Interviewer: The target is a nuclear transport factor 2 family protein from Hyphobacterium: MKLLFSGLLFCLGCLWADTLAQDSTPSRQIADAWLTAYQAQDFDAARGLLTHESVFIDPTSFGRENFGEPINWTGADAIISGISSWGLAGAEYSFDRVYESPGRVIYDGSVLVTYQNGARYDFPIITIVTVADGHLVEHRDYTDFDGAVRLESN

The starting nanobody is: QVQLVESGGGLVQAGGSLRLSCAASERTFSNYAMGWFRQAPGKEREFVAAIQSFPFFTDYADSVKGRFTISRDNNKNTISLQMNSLKPEDTAVYYCAAIKAGGDVVNPEEYDHWGQGTQVTVSS

How does it sit?

Designer: Numbering each chain sequentially, the binder's CDR2 lies against the target's aromatic Phe67, Trp86, Tyr121 and Phe123. CDR1 meets target Ser85 and Gly87, CDR3 reaches Tyr115 and Asn117, and the framework runs along the target loop from Glu65 to Glu69. All structures and binding changes here are predicted, not measured. Each mutant is compared with the template, the best binder so far.

Interviewer: Gain, loss or no change from glycine in place of Ser30 and leucines in place of Phe54 and Phe56?

Designer: A predicted gain, making this the template. Gly30 only grazes target Ser85. Leu54 keeps Trp86 but gives up Ile71, Phe123 and a backbone hydrogen bond to Tyr115. Leu56 shifts from Asn66 and Phe67 to Phe123 and Phe145, while binder Pro55 takes over its former partners. Smaller hydrophobic residues may let CDR2 resettle, but no mutation can be credited alone.

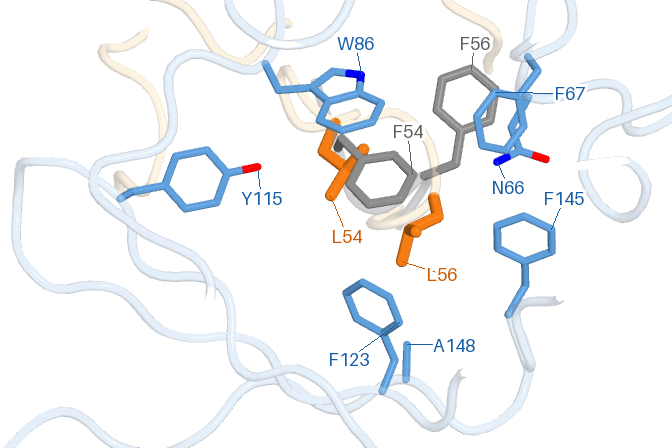
Leucines at binder positions 54 and 56 near target Trp86, Phe123 and Phe145, with old side chains gray, new ones orange and target residues blue. Each close-up shows one of several predicted models, with close polar atoms joined by dashes; the description keeps to bonds found in a majority of the models.

Interviewer: Does binding survive alanine in place of Pro55, proline in place of Phe57 and threonine in place of Val105?

Designer: No, it is predicted to weaken sharply, with no reliable pose. Phe57 had covered target Val113, Tyr121, Phe123 and Ala148, so losing its ring is a plausible cause. Val105 had no steady contact.

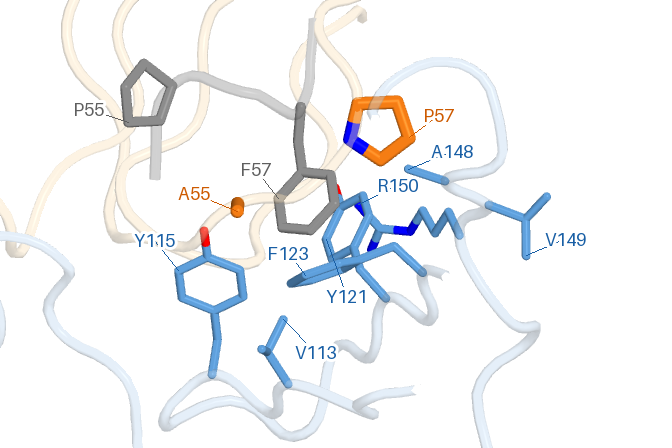
Ala55 and Pro57 in the template's pose, near target Tyr121 and Phe123.

Interviewer: Would isoleucine in place of Leu54, arginine in place of Phe57 and serine in place of Gly102 hurt the grip?

Designer: Yes, badly, by prediction, and no convincing pose emerges. Arginine brings charge to a largely hydrophobic patch, though Leu54's contact with target Trp86 and Gly102's backbone bonds to Asn117 and Arg150 could also suffer.

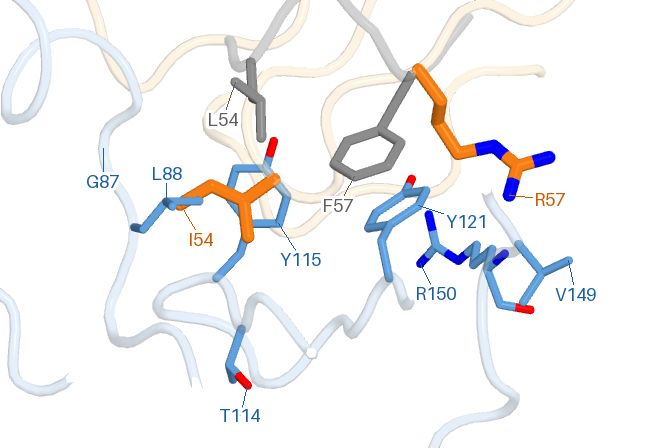
Ile54 and Arg57 in the template's pose, near target Tyr115, Tyr121 and Arg150.

Interviewer: Do arginine in place of Gln52, aspartate in place of Ser53 and isoleucine in place of Gly102 leave binding unchanged?

Designer: No, predicted binding falls steeply and the pose changes. Position 52 leaves target Tyr121 for Ser85 and Trp86, position 53 leaves Trp86 for Glu65 and Asn66, and Ile102 lands on Trp86. These new contacts apparently cannot replace the old arrangement.

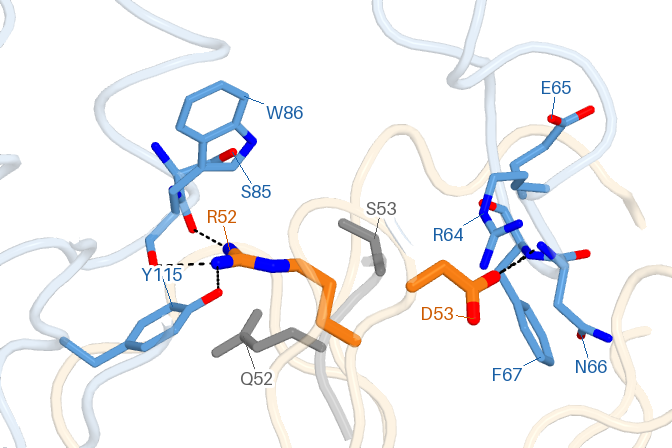
Arg52 and Asp53 near target Asn66 and Trp86, with the old binder overlaid on the new pose.

Interviewer: What comes of phenylalanine in place of Ser53?

Designer: A large predicted loss, without a dependable pose. Serine nestles against target Trp86 and hydrogen-bonds to its backbone. A ring lacks that hydroxyl and probably crowds the spot.

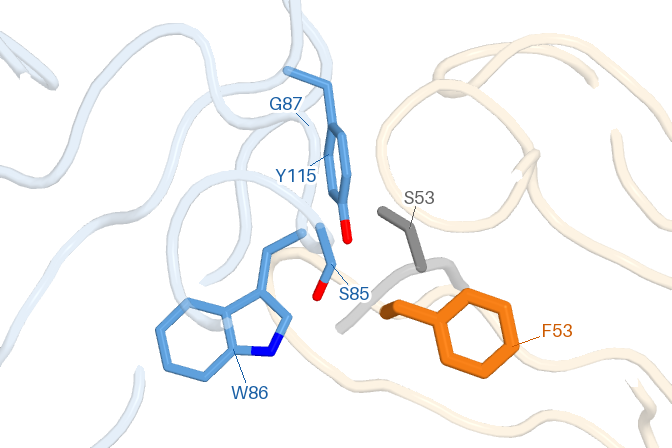
Phe53 in the template's pose, near target Trp86.

Interviewer: Does binding survive asparagine in place of Gly30?

Designer: Yes, and it is predicted to improve, giving a new template. Asparagine rests on target Ser85, which glycine merely brushed, and binder Asn31 regains hydrogen bonds to the backbone of Ser85 and Gly87. A polar side chain here seems to steady CDR1.

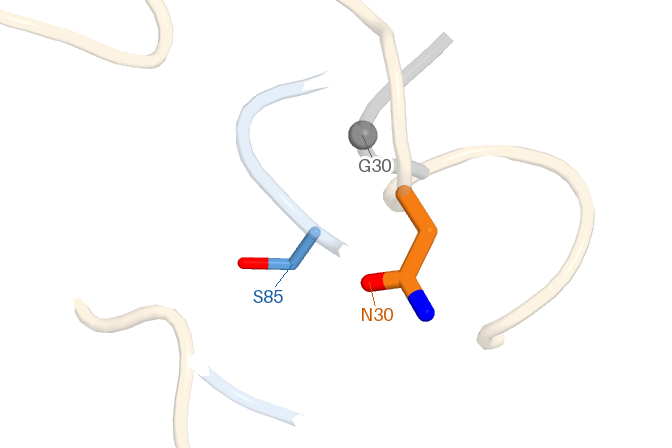
Asn30 beside target Ser85.

Interviewer: Would aspartate in place of Leu54 hurt?

Designer: Yes, predicted binding drops heavily and the pose becomes uncertain. Leucine lies against target Trp86, where a carboxylate would probably shed water without finding a compensating charge.

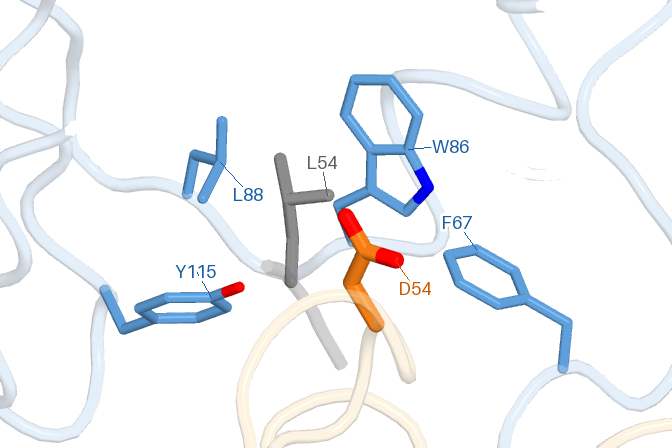
Asp54 near target Phe67, Trp86 and Leu88.

Interviewer: Is binding unchanged with glutamate in place of Gln52, alanine in place of Pro55 and proline in place of Phe57?

Designer: No, it is expected to go down. Glu52 trades a hydrogen bond to target Tyr121 for contact with Tyr115. Ala55 moves from Tyr121 and Phe123 to Phe67, and Pro57 keeps Tyr121 but loses Ala148. The aromatic patch looks less well covered.

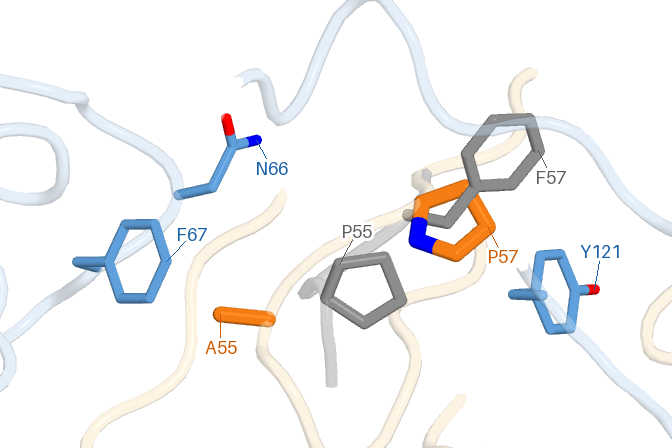
Ala55 and Pro57 near target Phe67 and Tyr121, with the old binder overlaid on the new pose.

Interviewer: On this template, gain or loss from alanine in place of Pro55, proline in place of Phe57 and threonine in place of Val105?

Designer: Again a large predicted loss, with no trustworthy pose. Pro55 and Phe57 both lay on target Tyr121, so changing them together may undermine that contact.

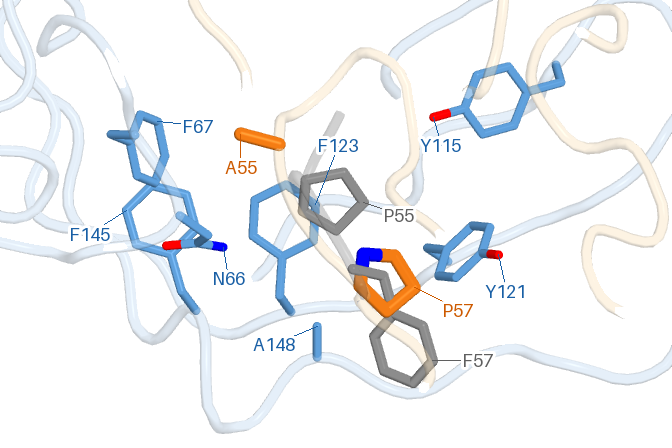
Ala55 and Pro57 in the template's pose, near target Tyr121, Phe123 and Ala148.

Interviewer: Does binding survive glutamate in place of Gln52, alanine in place of Pro55 and phenylalanine in place of Leu56?

Designer: Yes, it improves in the prediction, and this becomes the template. Glu52 again moves to target Tyr115 and Ala55 to Phe67. Phe56 loses leucine's backbone bond to Asn66, which binder Ile70 picks up, but extends from Phe67 to Phe123, Phe145 and Ala148. Glu52 and Ala55 lost ground alongside Pro57, so having rings at 56 and 57 probably makes the difference.

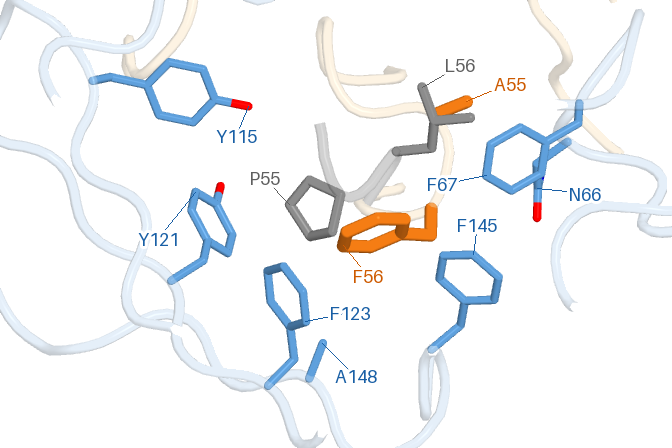
Ala55 and Phe56 near target Phe67, Phe123 and Phe145.

Interviewer: Would glycine in place of Asn30, proline in place of Val106 and aspartate in place of Asn107 hurt?

Designer: Yes, modelled binding is far weaker. Gly30 hardly reaches target Ser85, and binder Ile70 loses its bond to Asn66, though Ala55 gains one. Positions 106 and 107 have no steady contacts before or after, so contacts leave the size of the drop unexplained.

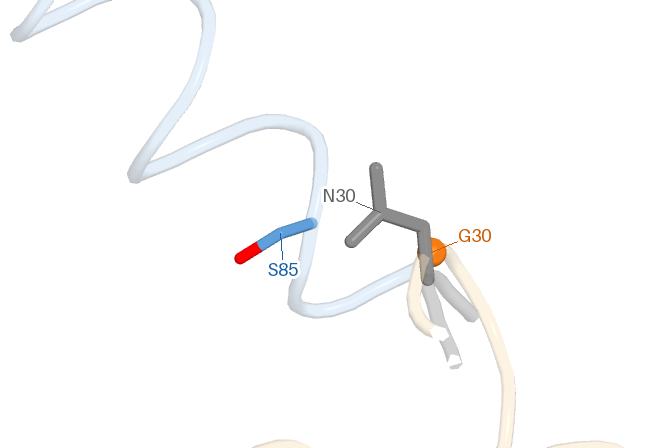
Gly30 near target Ser85.

Interviewer: Does proline in place of Phe57, alone, leave binding unchanged?

Designer: No, predicted binding falls sharply. Proline keeps target Tyr121 but loses Phe123 and Ala148. Despite new contacts elsewhere, binder Asn31 and Ser53 lose hydrogen bonds, suggesting the ring helps position the wider interface.

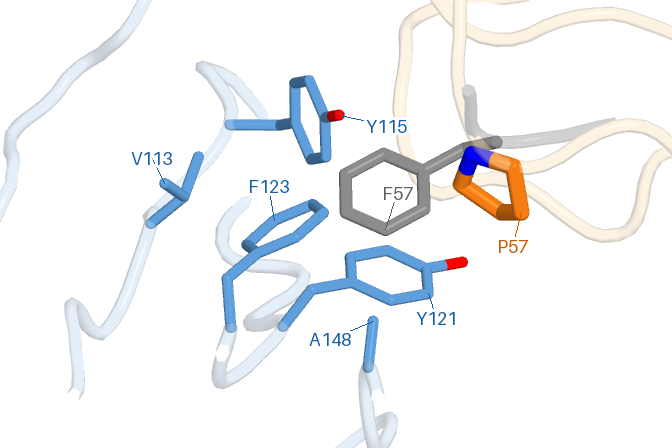
Pro57 near target Tyr121, Phe123 and Ala148.

Interviewer: Gain or loss from valine in place of Ala101?

Designer: A large computed loss. Valine still touches target Tyr115 and adds a backbone bond to Asn117, but binder Asn31 loses its bonds to Ser85 and Gly87. The extra bulk may displace CDR1.

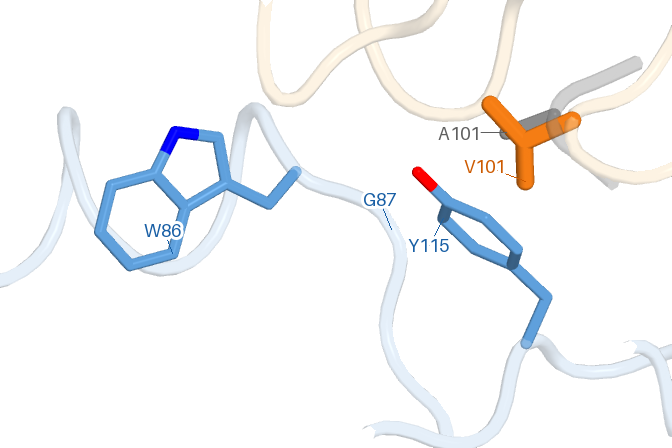
Val101 near target Trp86, Gly87 and Tyr115.

Interviewer: Does binding survive leucine in place of Ile51, valine in place of Phe57 and tyrosine in place of Gly103?

Designer: No, it is predicted to weaken greatly, leaving no credible pose. Ile51 had rested on target Asn66, and Gly103 skimmed Asn117 and Arg150. Valine probably cannot span Phe57's patch, but any of these mutations could contribute.

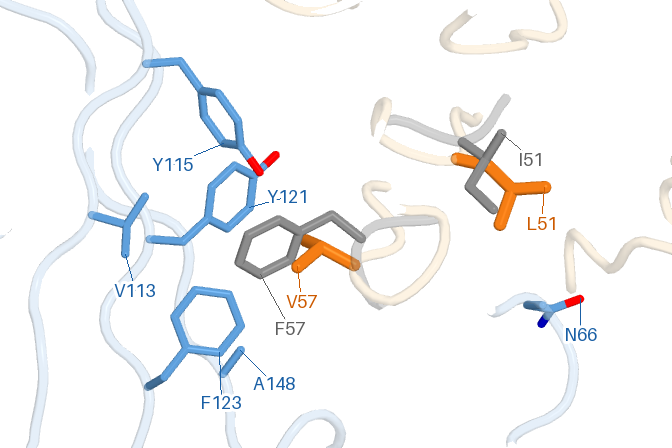
Leu51 and Val57 in the template's pose, near target Asn66 and Tyr121.

Interviewer: Would threonine in place of Phe57 hurt?

Designer: Yes, severely in the prediction, which settles on no clear pose. Small, polar threonine seems unable to cover target Tyr121, Phe123 and Ala148.

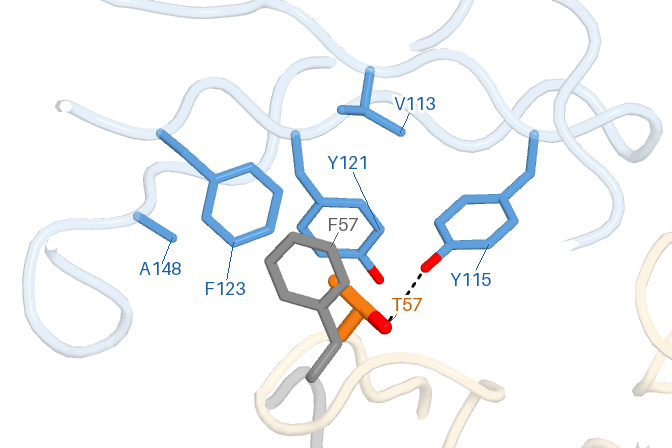
Thr57 in the template's pose, near target Tyr121, Phe123 and Ala148.

Interviewer: Do glycine in place of Asn30, threonine in place of Val105 and aspartate in place of Asn107 leave binding unchanged?

Designer: No, predicted binding declines. Gly30 only brushes the target, and binder Asn31 loses its bonds to Ser85 and Gly87, although Leu54 gains Leu88 and Val113. Positions 105 and 107 still lack steady contacts. This fits asparagine supporting CDR1 without isolating it.

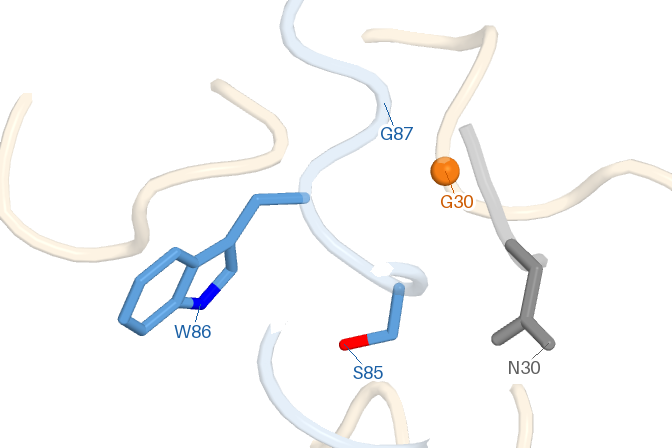
Gly30 near target Ser85, Trp86 and Gly87.

Interviewer: And glycine in place of Ala101?

Designer: A large predicted loss, with no reliable pose. Glycine removes the methyl group against target Tyr115 and may loosen CDR3. Since valine also fares poorly, alanine's size seems to suit this spot.

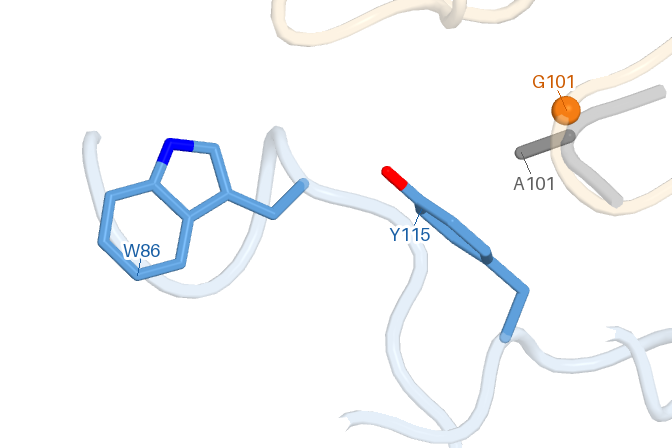
Gly101 near target Trp86 and Tyr115.

Interviewer: Which design comes out best?

Designer: The template carrying Asn30, Glu52, Leu54 and Ala55, with Phe56 restored: QVQLVESGGGLVQAGGSLRLSCAASERTFNNYAMGWFRQAPGKEREFVAAIESLAFFTDYADSVKGRFTISRDNNKNTISLQMNSLKPEDTAVYYCAAIKAGGDVVNPEEYDHWGQGTQVTVSS

Its predicted binding is far better than the start's, with moderate confidence in the interface.

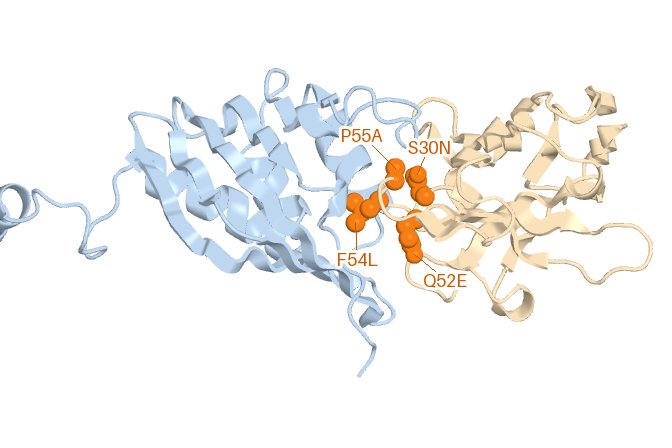
The final complex, with the target pale blue, the binder pale orange and side chains differing from the start as orange spheres.

Interviewer: What does this target want from a binder?

Designer: The predictions favor phenylalanines at binder positions 56 and 57 over the target's Phe67, Tyr121, Phe123 and Phe145, with hydrophobic Leu54 on Trp86. They favor small, polar Ser53 at Trp86's backbone, alanine at 101 against Tyr115, and asparagines at 30 and 31 along Ser85 and Gly87. Backbone bonds from binder Arg72 to target Asn66 and Gly68, and from Gly102 to Asn117 and Arg150, complete the interface. Glu52 and Ala55 have support only in combination. The predictions argue against losing the ring at 57, charge at 54, bulk at 53, glycine at 30, and either enlarging or trimming Ala101.